Interviewer: The target is antilipopolysaccharide factor isoform 2 from Penaeus vannamei.

Target sequence: MKLVVFISLVGLVLTENVNTKEKLLTYIAQELTWHGRNGSVTFLHNKCEFSVTPKSKDWMPYHESNFSCPDWTNIVGEAEGRCRVITAAKAAKDFVVRALDIGLFNFYDGKAWLFSELATDTNNIMLSL

Starting minibinder: NKLKELVNAVKELSNEVKKLKNSGAFASEEDADDLLDIADDIIDSFEEFEEDDDDESKKEDIIFKIMVFLAKYNQAQRKMQ

The predicted pose of the binder on its target:
């Protein structure tokens, strides 16, 4: 029963405690990547942007990604990788790690934003029934 | 052994995404292509991890990628009716 295994694994991942800084920042990066798939997303009432640029290094295909909120901070999250979406997610994580470290936002505001976005996603599912 | 189980689950879900994409039943081809690209990255990274055994940073990277895959898969499933 492969679908049952999938549901169980997703349940394990989603029920992990988001009270640790590392897990909170990982989940925030994932939500930013989902909502920013068209290039921009709002994080804590600030407009933020993804940029993903193809990069050729030693003739190996790579992507280079930036995540930035220029009207809010000079911080630019950066990442490189083979997969476009993964690289964007890593850039978003680099940004939120650095932003939290300098106090641009606090743990509780980040957690509140995450749960608000998760509740909005749940409501969208209910509206499509 | 837990990581290998997660990677095997990703492979099976990737096969289902491919089947749905080919039949036109998936929410969007862009979402299907993104999911398949993420799955390929996970699989390749796991093969490299197995060759260069005991690298904890590679293991954590693979777990991050799996979480991105599952989140996007779940969101894409929410779009399908």
């Amino acid at each position: 029963m492969k679908l049952v295994v999938f549901i169980s694994l997703v349940g394990l991942v989603l029920t992990e405690n988001v009270n640790t800084k590392e897990k909170l920042l990982t989940y925030i990066a994932q939500e930013l990547t989902w909502h920013g798939r068209n290039g921009s997303v709002t994080f804590l009432h600030n407009k933020c942007e993804f940029s993903v640029t193809p990069k050729s290094k030693d003739w190996m295909p790579y992507h280079e990604s930036n995540f930035s909120c220029p009207d809010w901070t000079n911080i630019v999250g950066e990442a490189e990788g083979r997969c476009r979406v993964i690289t964007a997610a890593k850039a978003a994580k680099d940004f939120v790690v650095r932003a939290l470290d300098i106090g641009l936002f606090n743990f509780y505001d980040g957690k509140a934003w995450l749960f608000s976005e998760l509740a909005t996603d749940t409501n969208n599912i209910m509206l499509s029934l | 052994n837990k990581l290998k189980e997660l990677v095997n689950a990703v492979k099976e879900l990737s096969n289902e995404v491919k089947k749905l994409k080919n039949s036109g039943a998936f929410a969007s081809e862009e979402d299907a292509d993104d999911l398949l690209d993420i799955a390929d990255d996970i699989i390749d990274s796991f093969e490299e991890f197995e060759e260069d055994d005991d690298d904890e940073s590679k293991k954590e990277d693979i777990i991050f990628k799996i979480m991105v895959f599952l989140a996007k898969y779940n969101q894409a499933q929410r779009k399908m009716q």

Designer: Every structure and binding outcome we discuss is a computed prediction, not a measurement.

Interviewer: What happens in the first round, with D61E in the binder's third helix?

Designer: It gives a poorer predicted binder, so the starting design remains the incumbent. Asp61 forms a salt bridge with target Lys90. Glutamate keeps the charge and adds a methylene, but the variant cannot be placed reliably, leaving the cause unclear.

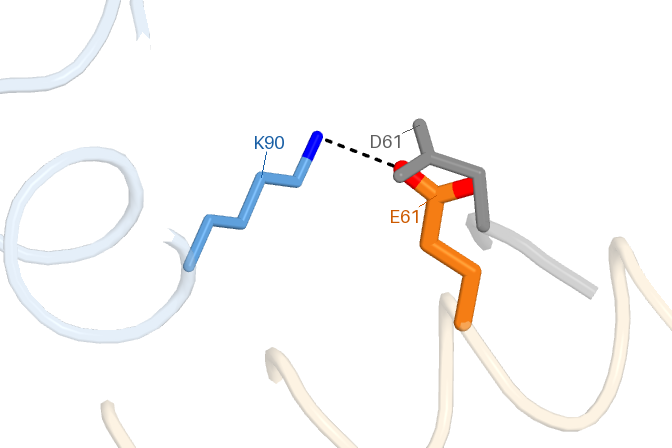
D61E beside target Lys90, with the old side chain gray, the new one orange and the target's residues blue. In every panel, a dashed line is a polar contact in that particular model; the discussion ignores those that don't recur across predictions.

Interviewer: And F64M/Q81K?

Designer: That is a far poorer predicted binder. Phe64, in helix 3, rests against target Thr26, Ala89, Lys90 and Lys93, while the binder's terminal Gln81 has no lasting partner. Flexible methionine may replace the flat ring badly, but there is no trustworthy pose, and either substitution could be responsible.

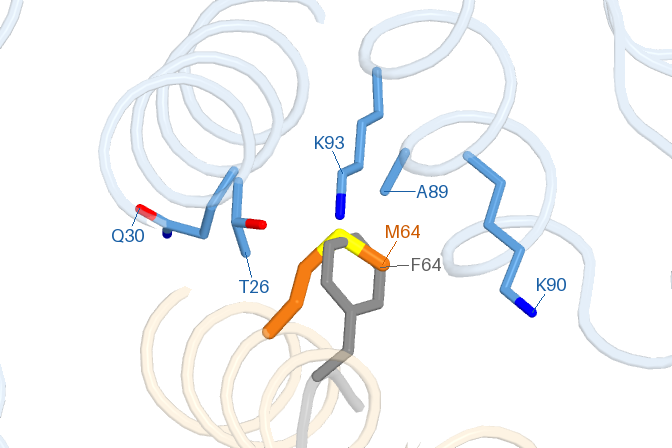
F64M among target Thr26, Gln30, Ala89, Lys90 and Lys93.

Interviewer: What about Y73K, further along helix 3?

Designer: It is a far better predicted binder and becomes the incumbent. Tyr73 lies against target Phe6, whereas the lysine has no consistent contact. The binder shifts, bringing its Asn74 onto target Ile125 and taking its Met67 off target Val13. Removing the bulky ring may allow a more favorable seating.

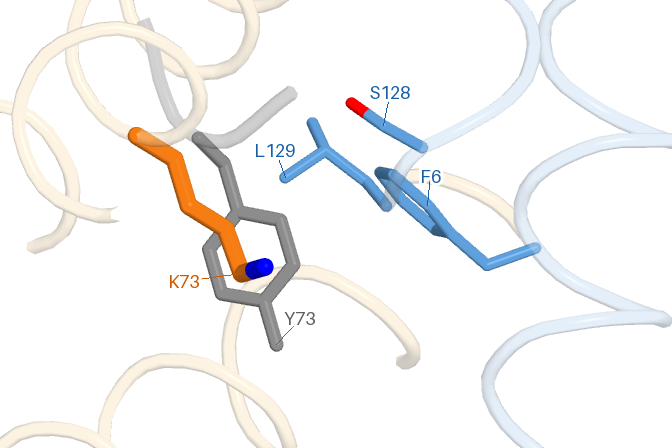
Y73K with target Phe6, Ser128 and Leu129.

Interviewer: How does F64I/K73W fare?

Designer: The result is a much poorer predicted binder, with no dependable placement. Branched isoleucine replaces the ring beside target Thr26 and Ala89, and tryptophan returns aromatic bulk to binder position 73. Both could plausibly hurt, but their effects cannot be separated.

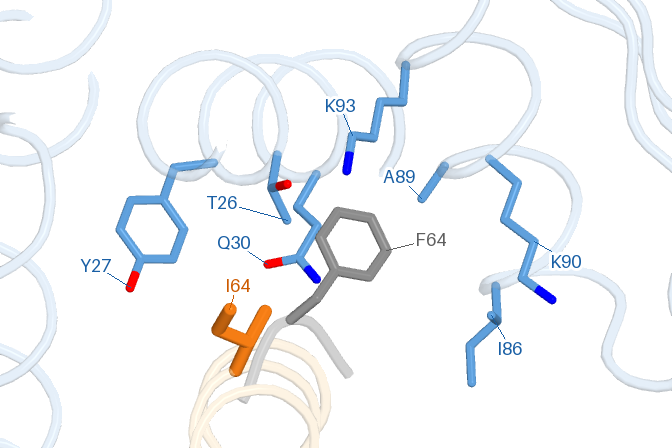
F64I with target residues including Thr26, Ala89, Lys90 and Lys93.

Interviewer: And D41F/R78L, in helices 2 and 3?

Designer: Again, a far poorer predicted binder. In the incumbent, Asp41 contacts target Cys83, and Arg78 grazes target Trp34 and Asp121. Making both hydrophobic may sacrifice useful charge complementarity, though the new pose is too uncertain to show it.

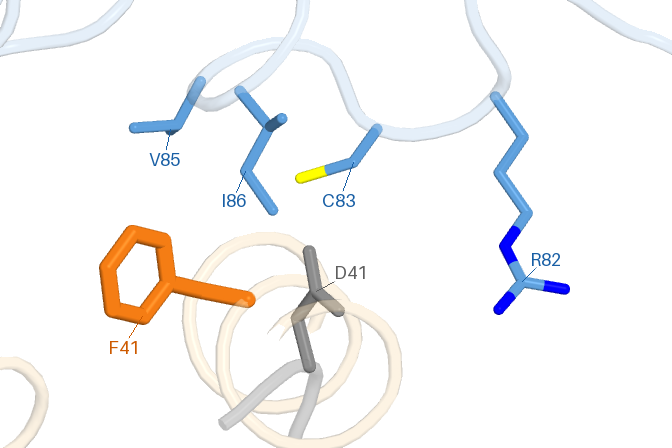
D41F with target Arg82, Cys83, Val85 and Ile86.

Interviewer: What does I63Q/V68K do in helix 3?

Designer: It makes a much poorer predicted binder. Binder position 63 only brushes the target either way. Val68 sits against target Gln30 and Ile86, while Lys68 reaches target Trp34 and forms salt bridges with Glu31 and Asp121. The binder shifts and gives up contacts with target Cys83, Thr26 and Ile125, so the new bridges apparently fail to compensate for disturbed packing.

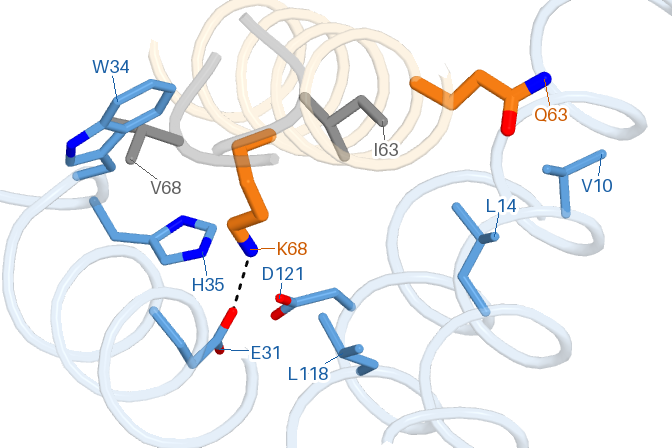
I63Q/V68K with target residues including Val10, Leu14, Glu31, Trp34 and Asp121.

Interviewer: What comes of L6Q/K65M?

Designer: A better predicted binder, and both substitutions carry forward. In helix 1, Leu6 touches target Leu9, Val10 and Val13; Gln6 instead lies against target Leu14 and hydrogen-bonds to its backbone. In helix 3, Met65 keeps the contact with target Ile86 while removing a positive charge near target Lys90, which probably relieves repulsion. As the pose adjusts, binder Glu48 pairs with target Arg82, and binder Asp61 loses its bridge. Neither substitution can take sole credit.

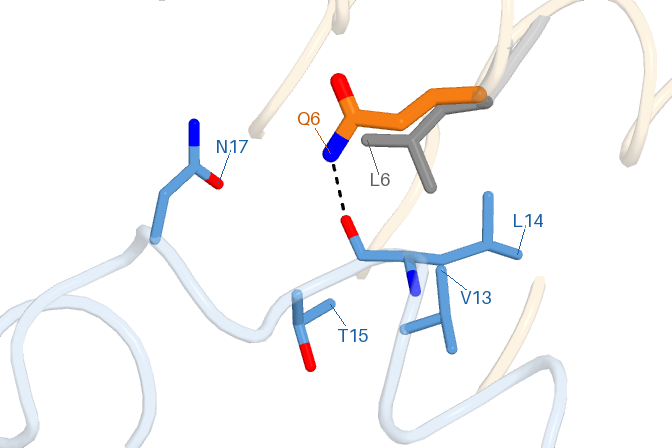
L6Q with target Val13, Leu14, Thr15 and Asn17, the old binder overlaid on the new pose.

Interviewer: And Q6E/M65K, at the same positions?

Designer: This is a poorer predicted binder. Glu6 lacks glutamine's hydrogen-bond donor and loses hold of target Leu14, while Lys65 puts positive charge back beside target Lys90. Binder Asp61 regains its bridge, but binder Glu30 and Asp34 lose theirs to target Arg37.

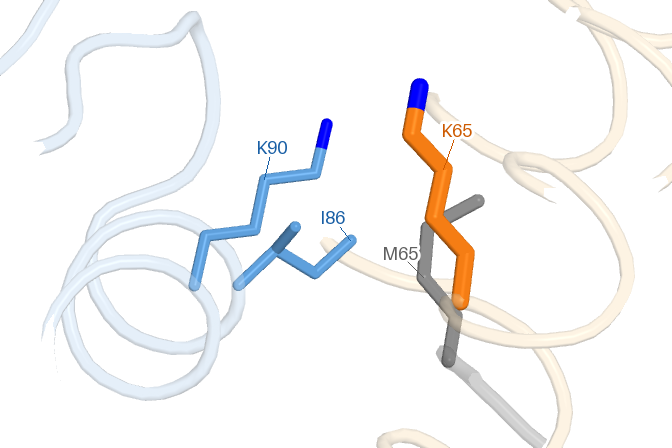
M65K with target Ile86 and Lys90.

Interviewer: What about K2N, near the start of helix 1?

Designer: It is a comparable predicted binder, so the incumbent stays. Lys2's salt bridge to target Glu16 disappears, and asparagine finds no stable replacement, suggesting that this bridge contributes little.

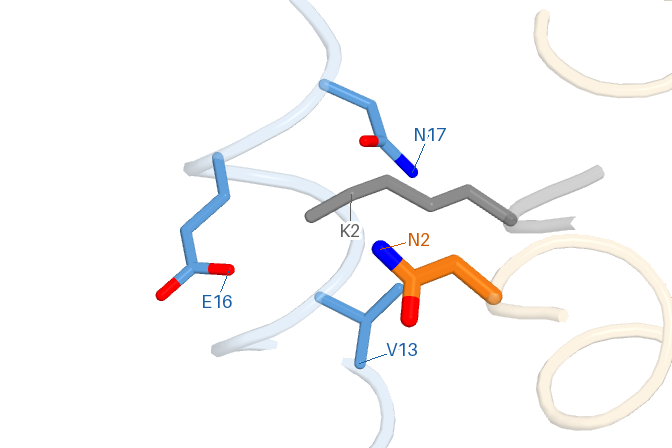
K2N with target Val13, Glu16 and Asn17.

Interviewer: And D37E, in helix 2?

Designer: Predicted binding is essentially unchanged, and the substitution is not kept. Either acid only skims target Cys83. Contacts appear elsewhere, including binder Leu13 against target Val10, without evident benefit.

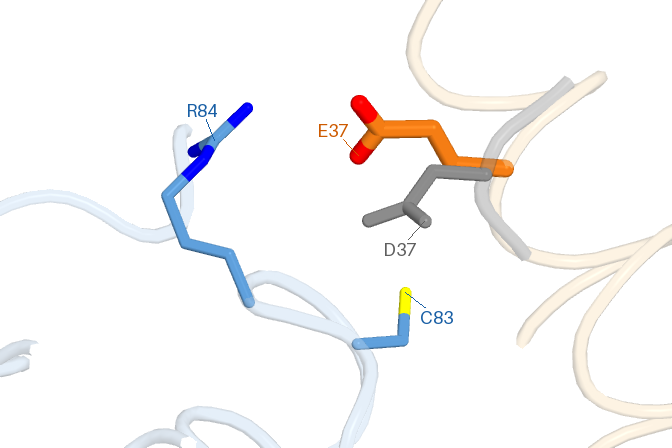
D37E with target Cys83 and Arg84.

Interviewer: How does the round with Q6G/A71P go?

Designer: It yields a poorer predicted binder. Glycine gives up the hydrogen bond to target Leu14. Ala71 nestles against target Tyr27 and Gln30; proline keeps Tyr27 but trades Gln30 for target Met126. Both new residues tend to destabilize helices, which may add to the cost.

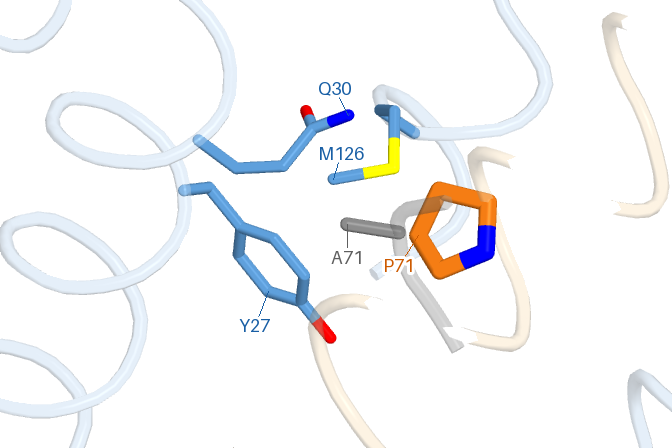
A71P with target Tyr27, Gln30 and Met126.

Interviewer: And Q6M/V68L?

Designer: That pair is a far poorer predicted binder. Met6 spreads over target Leu9, Leu12, Val13 and Glu16, without the bond to Leu14. Leu68 keeps valine's contact with target Ile86 and adds Gln30 and Val85. The binder moves, and its Glu48 parts from target Arg82. The added packing may come at the expense of overall fit.

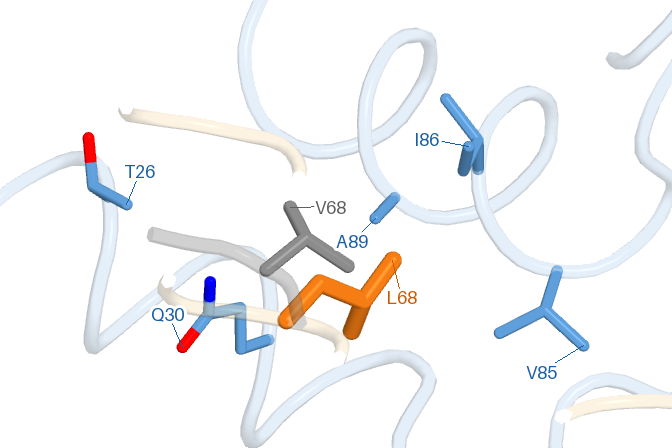
V68L with target Thr26, Gln30, Val85, Ile86 and Ala89.

Interviewer: What about M67T, in helix 3?

Designer: It is a better predicted binder and takes over as incumbent. Met67 touches target Val18, Lys23 and Thr26; threonine keeps the latter two and exchanges Val18 for Thr15 and Tyr27. A shorter side chain may suit this partly polar patch. Binder Gln6 also gains a hydrogen bond to target Asn17.

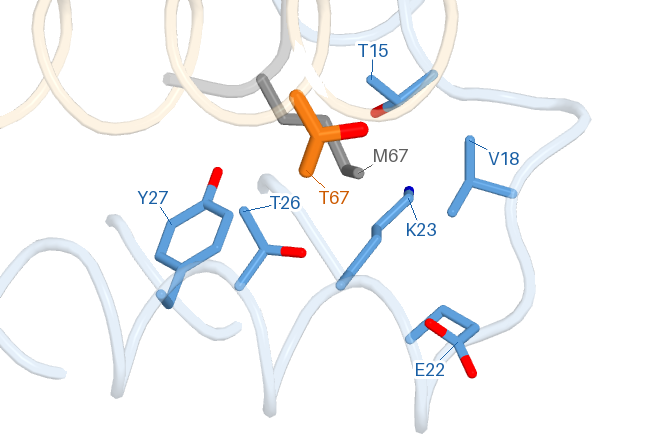
M67T with target Thr15, Val18, Glu22, Lys23, Thr26 and Tyr27.

Interviewer: And A9K/I38E, in helices 1 and 2?

Designer: They make a much poorer predicted binder, in a different pose. Ala9's contact with target Leu14 vanishes with lysine. Ile38 covers target Val85 and Ile86, whereas glutamate retains only Val85. Charges probably suit these hydrophobic spots badly, although neither is tested alone.

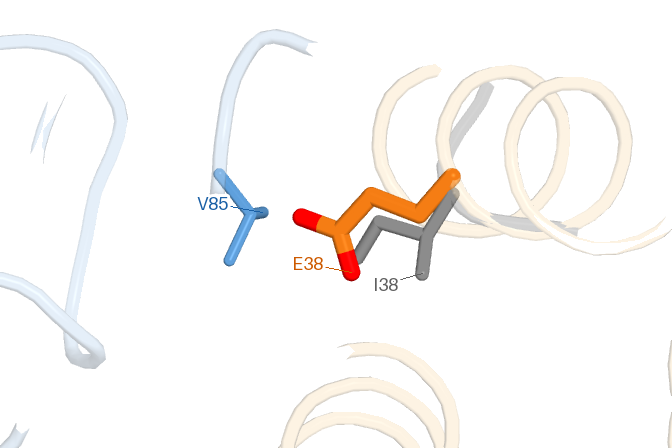
I38E with target Val85, the old binder overlaid on the new pose.

Interviewer: How does F64Y/I66V turn out?

Designer: It is a far poorer predicted binder. Tyr64 keeps phenylalanine's neighbors and adds hydrogen bonds to the backbone of target Ala89 and Lys90. Also in helix 3, the shorter Val66 loses isoleucine's contact with target Leu14. The pose shifts, and binder Gln6 loses its hydrogen bonds. Either the added hydroxyl or the missing methyl could unsettle the fit.

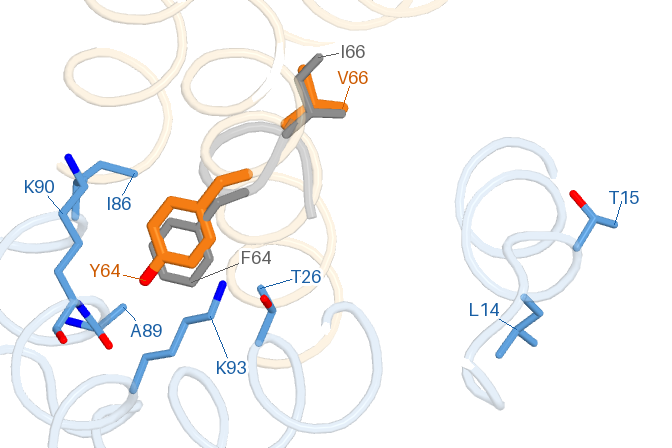
F64Y/I66V with target residues including Leu14, Thr26, Ala89 and Lys90.

Interviewer: And K72R/Q75S, in the same helix?

Designer: That gives a better predicted binder, and both are kept. Lys72 only grazes target Gln30 and Trp34. Arginine lies against both and target Val85, and hydrogen-bonds to Gln30, despite the nearby positive charge of target Arg84. Ser75 preserves glutamine's contact with Trp34 and also bonds to Gln30. Together they may satisfy that amide more fully.

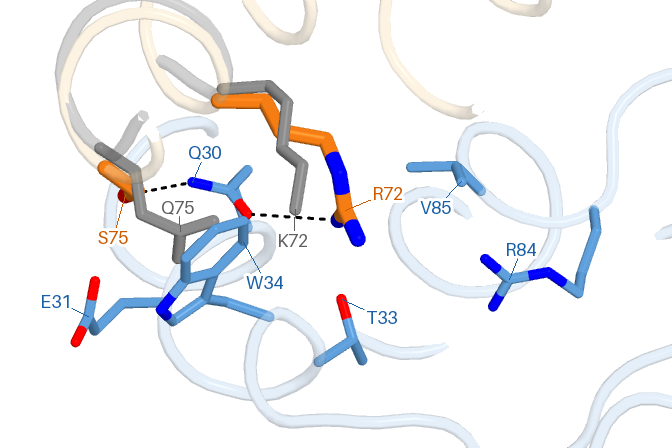
K72R/Q75S with target residues including Gln30, Trp34, Arg84 and Val85.

Interviewer: Which design is best overall?

Designer: The one carrying L6Q/K65M/M67T/K72R/Y73K/Q75S, a far better predicted binder than the start, with a confidently modelled interface.

Final sequence: NKLKEQVNAVKELSNEVKKLKNSGAFASEEDADDLLDIADDIIDSFEEFEEDDDDESKKEDIIFMITVFLARKNSAQRKMQ

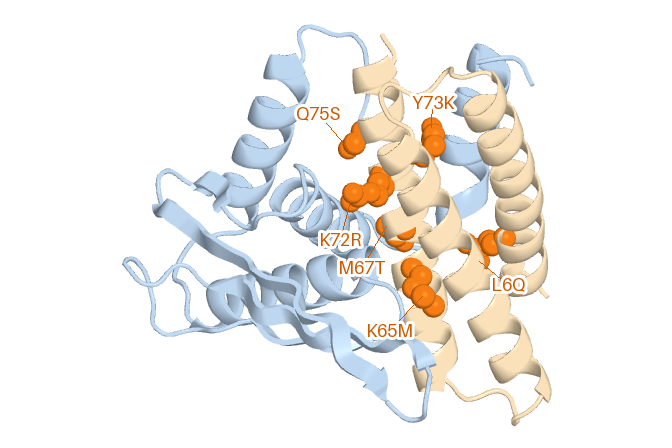
The final complex, with the target pale blue, the binder pale orange and side chains that differ from the start as orange spheres.

Interviewer: So what does this target want from a binder?

Designer: The predictions favor a hydrophobic center, with binder Ile38, Met65 and Val68 around target Ile86, and binder Phe64 against target Thr26, Ala89, Lys90 and Lys93. Beside target Tyr27 they favor compact side chains, the binder's Thr67 and Ala71.

Polar partners surround that center. Binder Gln6 bonds to target Leu14 and Asn17, and binder Arg72 and Ser75 to target Gln30. The acids of helix 2 face target Arg37, Arg82 and Arg84, while binder Arg78 pairs with target Glu31 and Asp121. At binder position 73, lysine is favored over tyrosine, and it ends up against target Phe6.

On the binder, the predictions argue against lengthening Asp61, replacing Phe64, enlarging Val68, putting charge at positions 9, 38 or 65, and placing glycine or proline within the helices. Apart from Asp61, those warnings rest on paired substitutions, so each is tentative. Extra contacts alone do not ensure a better predicted binder, especially when others are lost to make them.